Side-chain swaps in a nanobody against a DUF4258 protein

The target is a bacterial DUF4258 domain-containing protein: MQERNIRRDDVKNCIMHGEIIENYPDDFPHPSCLIYGYTINDRSVIHVVVSCNGENVGIITAYFPDSDEFENDLKTRKR

The starting nanobody, numbered sequentially, is: QVQLVESGGGLVQAGGSLRLSCAASGSLRIILAMGWYRQAPGKQRELVAAIIGSGDTDYADSVKGRFTISRDNAKNTVYLQMNSLKPGDTAVYYCNLGQLTRYGSEHYWGQGTQVTVSS

A model of the two together, with the target as the first chain:
């Protein structure tokens, strides 16, 4: 997993307080979703992809959304 | 466009070993998972092993302890080391890749490579 200036606490904050903006029910080995949230200091928007393995949430990757790929809300994919 | 090229399949005697490789190329963005599925005649395709973006691995119960999945990030290549092979492992093995593109999560399949384990 590549974590460029995204700390574990930022990922936890995003997961706990963020918003699911996309679902990937066909992902393997387990379904996953994309969460929009903020770093713990609330200065930056981040995206975290997580999976659910039974009762556990697994972190797949985290990144800062690219404005070339997302609208100004950083939640809606550009067409 | 993403291409997955599989290699390493073949005929092997029970108890033997094989190493499968799958190289991904093309428009790769954020890889979420790479893995291997297999399908024997008359059966449904089943997950064998997967490695996700964090490096965590998942295995089918029937192969735990015998198969090992690994990934070379620099080459975008996933490997399946298959030890202590049994006739029941005979199947076509398919590489699978999931990635996050500008359109969301997308999945790609290889062409399959035959593994035949003789007694």
């Amino acid at each position: 997993m590549q974590e460029r200036n995204i700390r574990r606490d930022d990922v936890k904050n995003c997961i706990m307080h963020g918003e699911i903006i996309e679902n990937y029910p066909d992902d393997f080995p387990h379904p996953s979703c994309l969460i929009y949230g903020y770093t713990i200091n609330d200065r930056s928007v981040i995206h975290v992809v997580v999976s659910c393995n039974g009762e556990n949430v697994g972190i797949i990757t985290a990144y800062f959304p690219d404005s070339d790929e997302f609208e100004n809300d950083l939640k809606t994919r550009k067409r | 466009q993403v291409q997955l090229v599989e290699s390493g399949g073949g005929l092997v005697q029970a108890g033997g070993s094989l190493r499968l490789s799958c190289a991904a190329s093309g428009s790769l963005r954020i890889i979420l998972a790479m893995g291997w599925y297999r399908q024997a005649p008359g059966k449904q395709r089943e997950l064998v092993a997967a490695i996700i973006g964090s490096g965590d691995t998942d295995y089918a119960d029937s192969v735990k302890g015998r198969f090992t999945i690994s990934r070379d990030n620099a080459k975008n290549t996933v490997y399946l080391q298959m030890n202590s092979l049994k006739p029941g492992d005979t199947a076509v093995y398919y590489c699978n890749l999931g990635q996050l593109t500008r359109y969301g999560s997308e999945h790609y399949w290889g062409q399959g490579t035959q593994v035949t384990v003789s007694s």

All structures and binding effects here are computed, not measured.

The first candidate is Y103S, at a CDR3 tyrosine that only grazes target Arg77. Owing to Y103S, the complex is predicted to weaken. Ser103 also just reaches Arg77, and the binder even gains some packing elsewhere, so the contacts do not explain the loss. The starting nanobody remains the parent sequence, the one to build on.

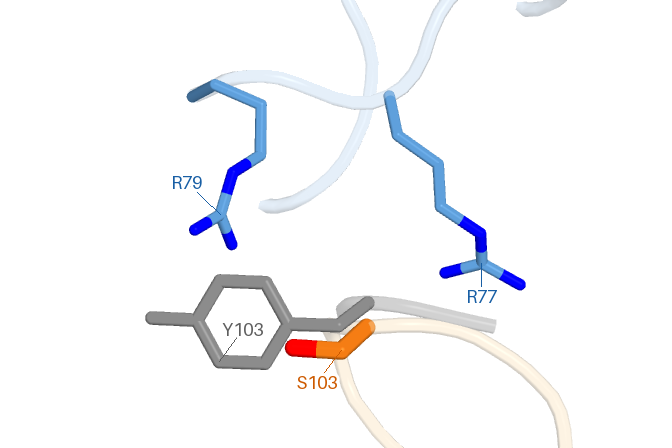
Y103S beside target Arg77 and Arg79, with the old side chain gray, the new one orange and target residues blue. The close-ups each come from a single predicted structure, whose polar contacts are dashed; the discussion ignores those that don't recur across predictions.

Next comes S54G in CDR2, where Ser54 hydrogen-bonds to the backbone of target Ile59 and pairs main chains with Ile60. After S54G, the binder is expected to gain affinity over the parent sequence. Gly54 forms backbone hydrogen bonds with both isoleucines, and binder Ile52 now rests against target Gly58 and Ile60, although binder Leu32 leaves target Val49. Removing the side chain probably lets the loop settle closer to this strand. S54G is carried forward.

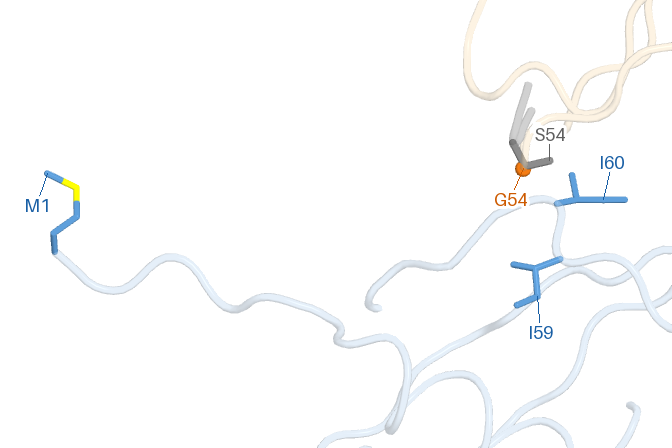
S54G with target Met1, Ile59 and Ile60.

G53A/N96E/Y103H alters Gly53 in CDR2, which skims target Ile59 and Ile60, and two CDR3 residues: Asn96, against target Phe28, and Tyr103, near target Arg77. Predicted binding by this variant trails that of the parent sequence. Ala53 meets Ile60, while Glu96 and His103 keep their predecessors' contacts. However, binder Gly54 loses its bond to Ile59 and binder Ile52 leaves target Gly58. CDR2 may have shifted, but no single swap can be blamed.

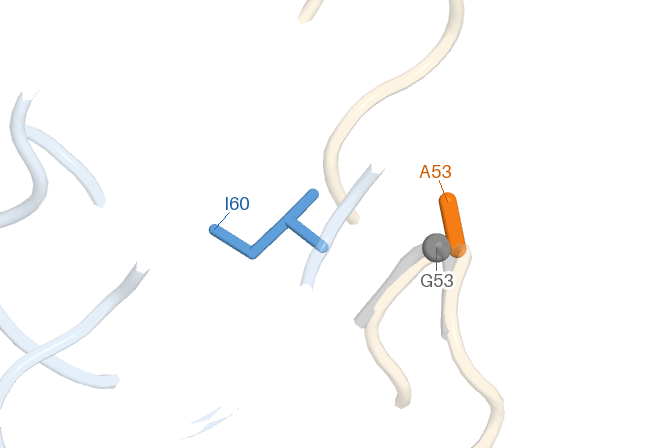
G53A next to target Ile60.

L97F/G104F puts two aromatic rings into CDR3, where Leu97 lightly touches target Phe28 and Gly104 brushes target Tyr24 and Arg77. With both in place, the modelled binder appears to underperform the parent sequence badly. It has no reliable placement on the target, so new contacts cannot be read. Either ring may need more room than the loop offers.

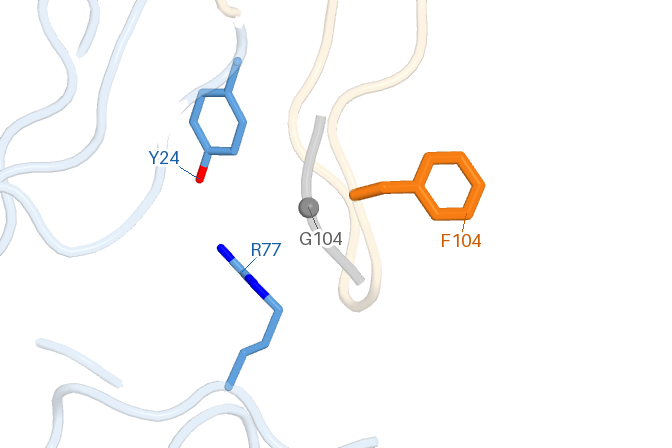
G104F with target Tyr24 and Arg77.

G35L/I52V enlarges Gly35 in CDR1, at the edge of target Phe28, and shortens Ile52, which lies against target Pro29, Gly58 and Ile60. For binding to the target, the pair is predicted to be strongly detrimental. No dependable bound structure emerges. Leucine might crowd the space around Phe28, though its effect cannot be separated from that of valine.

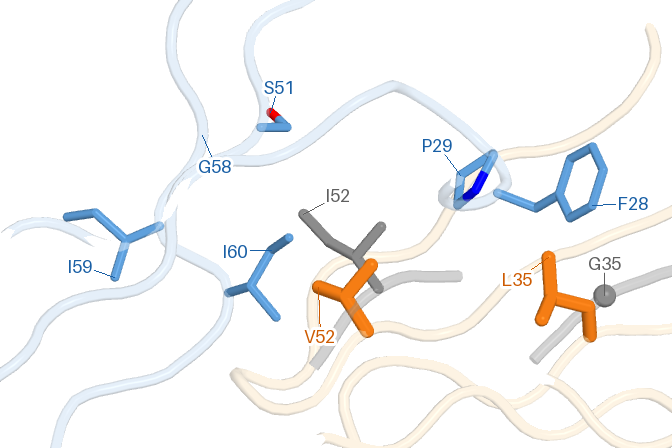
G35L and I52V amid target residues including Phe28, Pro29 and Ile60.

In L100F/S105T, both swaps fall in CDR3. Leu100 sits against target Tyr24 and Tyr63, while Ser105 touches Tyr24 and hydrogen-bonds to target Asp27. Owing to these swaps, the computed complex weakens sharply, and its geometry becomes uncertain. Both replacements are bulkier, so overfilling the space beside Tyr24 is a plausible cause.

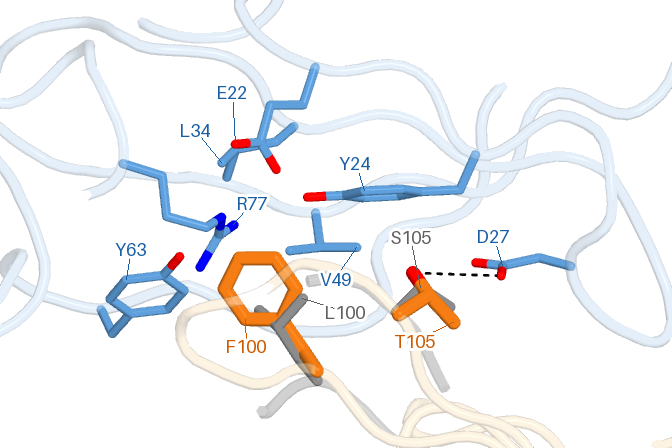
L100F and S105T with target residues including Tyr24, Asp27 and Tyr63.

G53M/N96V/R102N revisits Gly53, near target Ile60, and Asn96, on target Phe28. It also replaces Arg102 in CDR3, which lies along target Glu69 and hydrogen-bonds to target Asp68 and Arg77. After these swaps, the binder is expected to show a large loss in affinity. No trustworthy arrangement is found. Methionine could obstruct the strand pairing, or the binder could miss a positive charge beside two acidic residues.

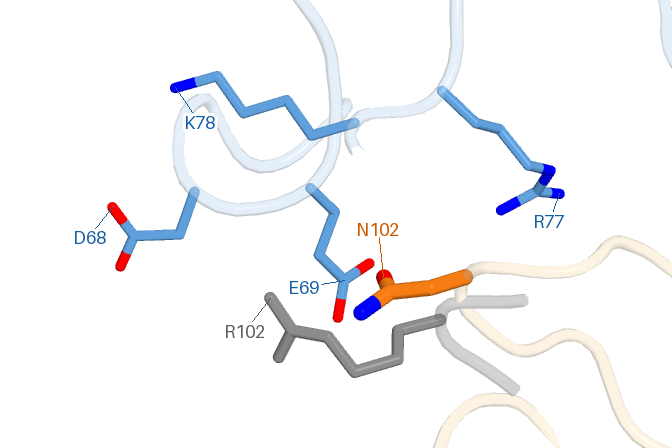
R102N with target Asp68, Glu69, Arg77 and Lys78.

R29S/Y103F replaces Arg29 in CDR1, which forms a salt bridge with target Glu69, and takes the hydroxyl off Tyr103, near target Arg77. Computed binding by this variant falls far behind that of the parent sequence. Ser29 makes no lasting contact, whereas Phe103 grazes Arg77 as before. The missing charge pair is the likelier cause, although it is not tested alone.

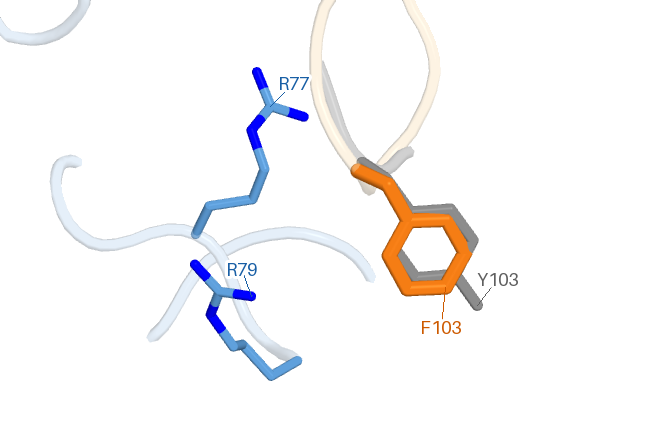
Y103F beside target Arg77 and Arg79.

I52T/N96E/Y103H places a smaller, polar residue at Ile52, which contacts target Pro29, Gly58 and Ile60, and repeats two earlier swaps beside target Phe28 and Arg77. With these in place, the binder is predicted to outbind the parent sequence. Thr52 keeps only Pro29, Glu96 stays on Phe28, and His103 remains peripheral. Binder Leu32 regains target Val49 and binder His107 leans on target Asp27, while framework Tyr37 leaves Phe28 and Gly54 loses its bond to target Ile59. Since N96E/Y103H loses alongside G53A, the difference seems to lie in CDR2, though the contacts do not say why. All three swaps join the parent sequence.

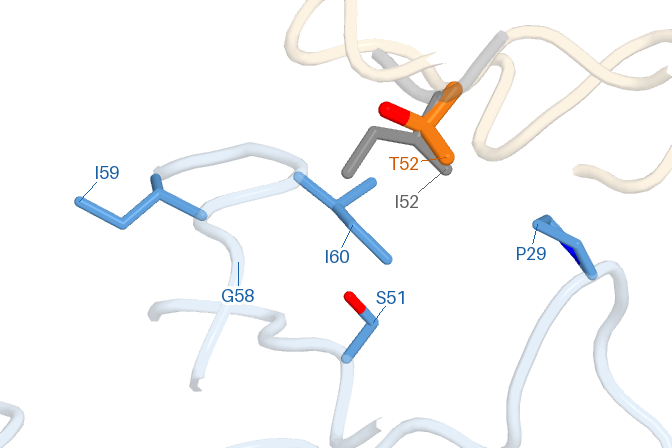
I52T with target residues including Pro29, Gly58 and Ile60.

G53A/D58N stays within CDR2, where Gly53 hardly reaches target Ile60 and Asp58 rests on target Pro29. For predicted binding, the pair is beneficial. Ala53 sets its methyl group against Ile60, and Asn58 holds Pro29 without a negative charge. Either the hydrophobic contact or the neutral amide could help. G53A also appears in a losing candidate, so any benefit from it may depend on its neighbors. Both swaps are kept.

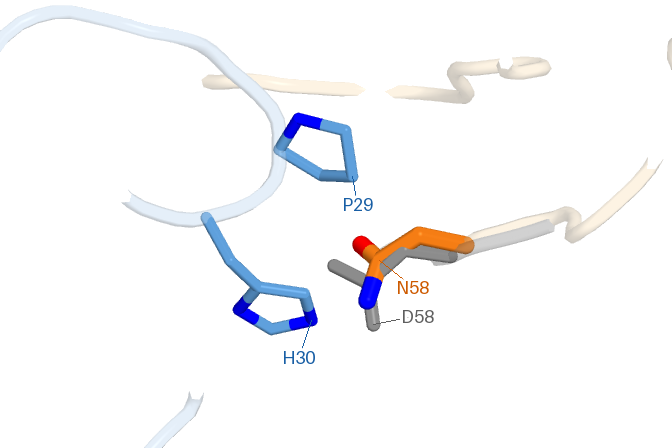
D58N with target Pro29 and His30.

A33V adds two methyl groups to a CDR1 alanine that sits directly against target Phe28. Owing to A33V, the complex is predicted to weaken greatly, and the binder has no convincing position. This lone swap suggests that the ring fits too closely over Ala33 to admit a branched side chain.

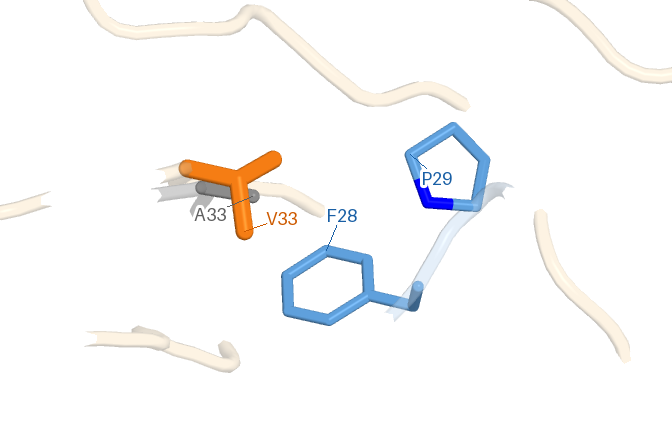
A33V beside target Phe28 and Pro29.

G54S/L100I restores serine at Gly54, whose backbone pairs with target Ile60, and reshapes Leu100, which lies on target Tyr24 and Tyr63. After these swaps, the binder is expected to lose affinity relative to the parent sequence. Ser54 keeps the pairing, presses on Ile60 and bonds to the backbone of target Ile59. Ile100 retains Tyr24 but trades Tyr63 for target Val49. The earlier preference for glycine may still apply, and leucine may span the tyrosines better.

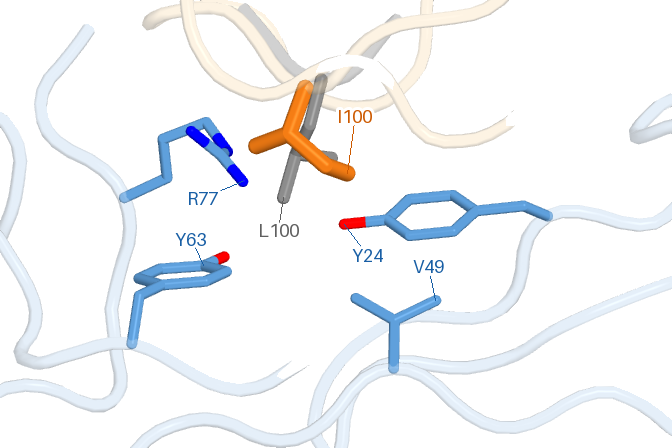
L100I with target Tyr24, Val49, Tyr63 and Arg77.

L100F/R102L/G104S changes Leu100 on those same tyrosines, Arg102 on target Glu69 and Arg77, and Gly104, which skirts target Glu22, Tyr24 and Arg77. Modelled binding by this variant trails that of the parent sequence by a wide margin. The structure is too uncertain to interpret. Both candidates containing Phe100 fare poorly, which hints at crowding without isolating it.

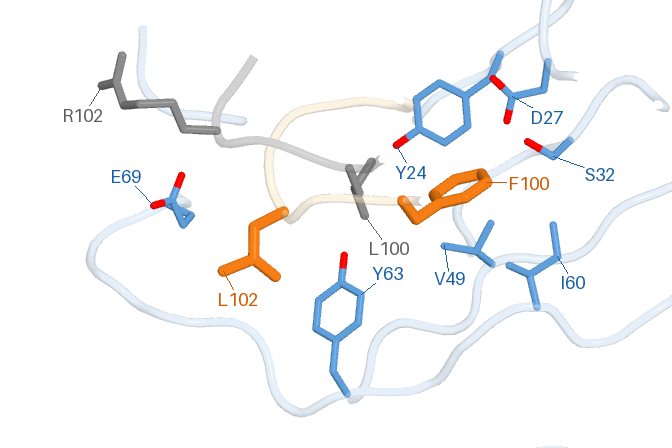
L100F and R102L among target residues including Tyr24, Tyr63 and Glu69.

E96I exchanges the glutamate against target Phe28 for a hydrophobic residue. With E96I in place, the binder appears to roughly match the parent sequence in computed affinity. Ile96 still contacts Phe28, and binder His107 shifts its packing from target Asp27 to that ring. Charge therefore seems dispensable here. The parent sequence keeps Glu96.

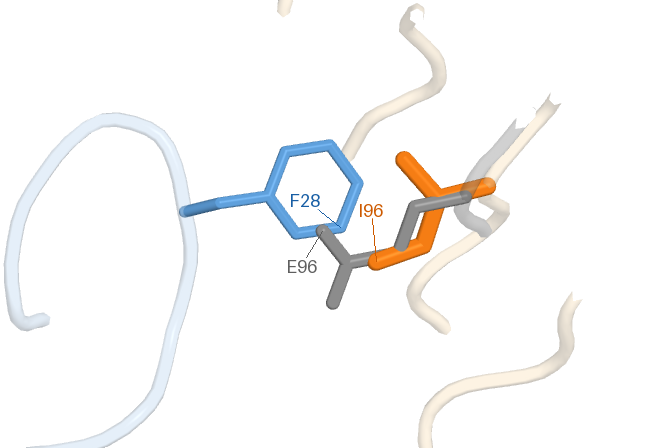
E96I against target Phe28.

N58Y/E96N/R102L involves Asn58 on target Pro29, Glu96 on target Phe28, and Arg102 on target Glu69 and Arg77. For binding to the target, the combination is predicted to be detrimental. Tyr58 and Asn96 keep the same partners, and binder His107 rearranges around target Asp26 and Phe28. Leu102 still touches Glu69 but lacks the backbone hydrogen bond to Arg77. Losing that bond and the positive charge may contribute.

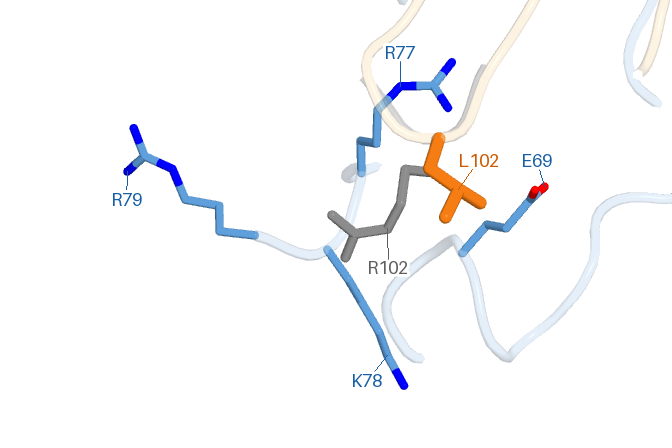
R102L with target Glu69, Arg77, Lys78 and Arg79.

R29L/G54S replaces Arg29, the salt-bridge partner of target Glu69, and Gly54, paired with target Ile60. Owing to these swaps, the modelled complex weakens. Leu29 finds no stable partner, and binder Arg102 lets go of target Glu69 and Arg77. Ser54 again adds contacts with target Ile59 and Ile60. Arg29 may help steady the region around Glu69, although serine could share the blame.

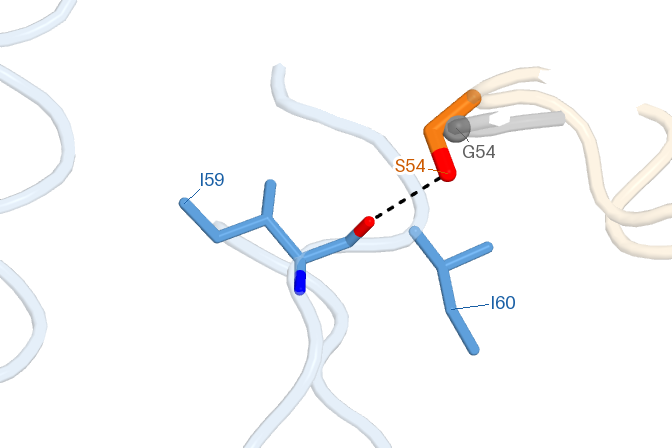
G54S beside target Ile59 and Ile60.

L32W/E96V/G104L alters Leu32 in CDR1, nestled against target Val49 and Ile60, along with Glu96 on target Phe28 and Gly104 near target Tyr24. After these swaps, the binder is expected to show a steep loss in affinity. No credible binding mode remains. Because position 96 tolerates the similar isoleucine, bulk at 32 or 104 is the more likely problem.

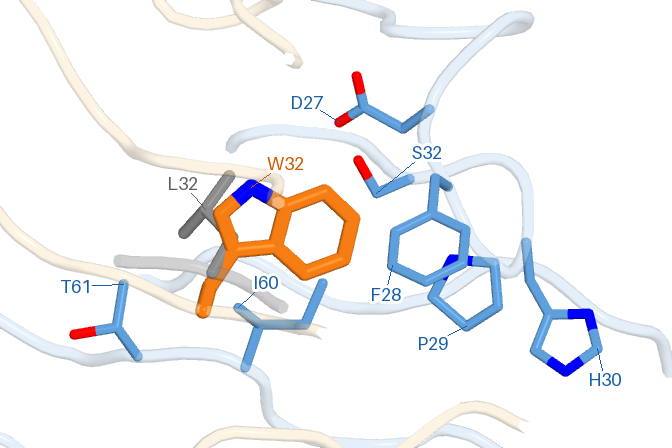
L32W among target residues including Phe28, Ile60 and Thr61.

The best design overall carries I52T/G53A/S54G/D58N/N96E/Y103H. It is predicted to bind far better than the starting nanobody, with a confidently modelled interface.

Its sequence is: QVQLVESGGGLVQAGGSLRLSCAASGSLRIILAMGWYRQAPGKQRELVAAITAGGDTNYADSVKGRFTISRDNAKNTVYLQMNSLKPGDTAVYYCELGQLTRHGSEHYWGQGTQVTVSS

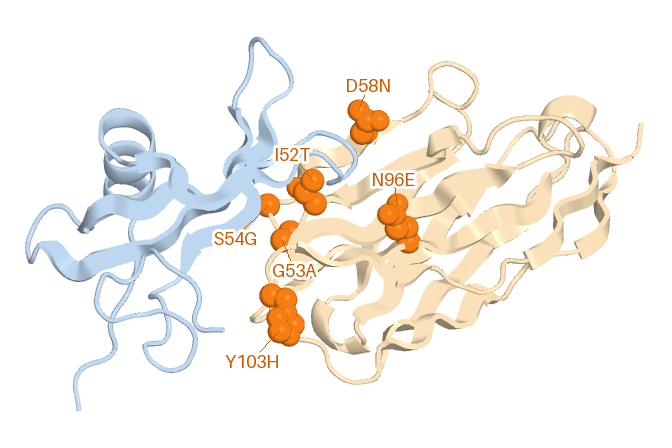
The whole final complex, with the target pale blue, the binder pale orange and side chains that differ from the start as orange spheres.

The predictions favor a close fit around target Phe28 and Pro29, supplied by binder Ala33, Leu47, Ala50, Thr52, Asn58 and Glu96. Position 33 should stay small, while 96 accepts glutamate or isoleucine. Along the target strand bearing Ile60, they favor a compact CDR2, with Gly54 pairing backbones and Ala53 and CDR1 Leu32 providing hydrophobic contact. Among the retained swaps, only S54G is shown to help the predictions on its own.

They also favor leucine at binder position 100 across target Tyr24 and Tyr63, arginines at 29 and 102 beside target Glu69, and the polar Ser105 and His107 bonding to target Asp27. Avoid removing those arginines or enlarging Ala33. Extra bulk at binder positions 32, 35, 97, 100 and 104 also calls for caution, though that evidence comes only from combined swaps.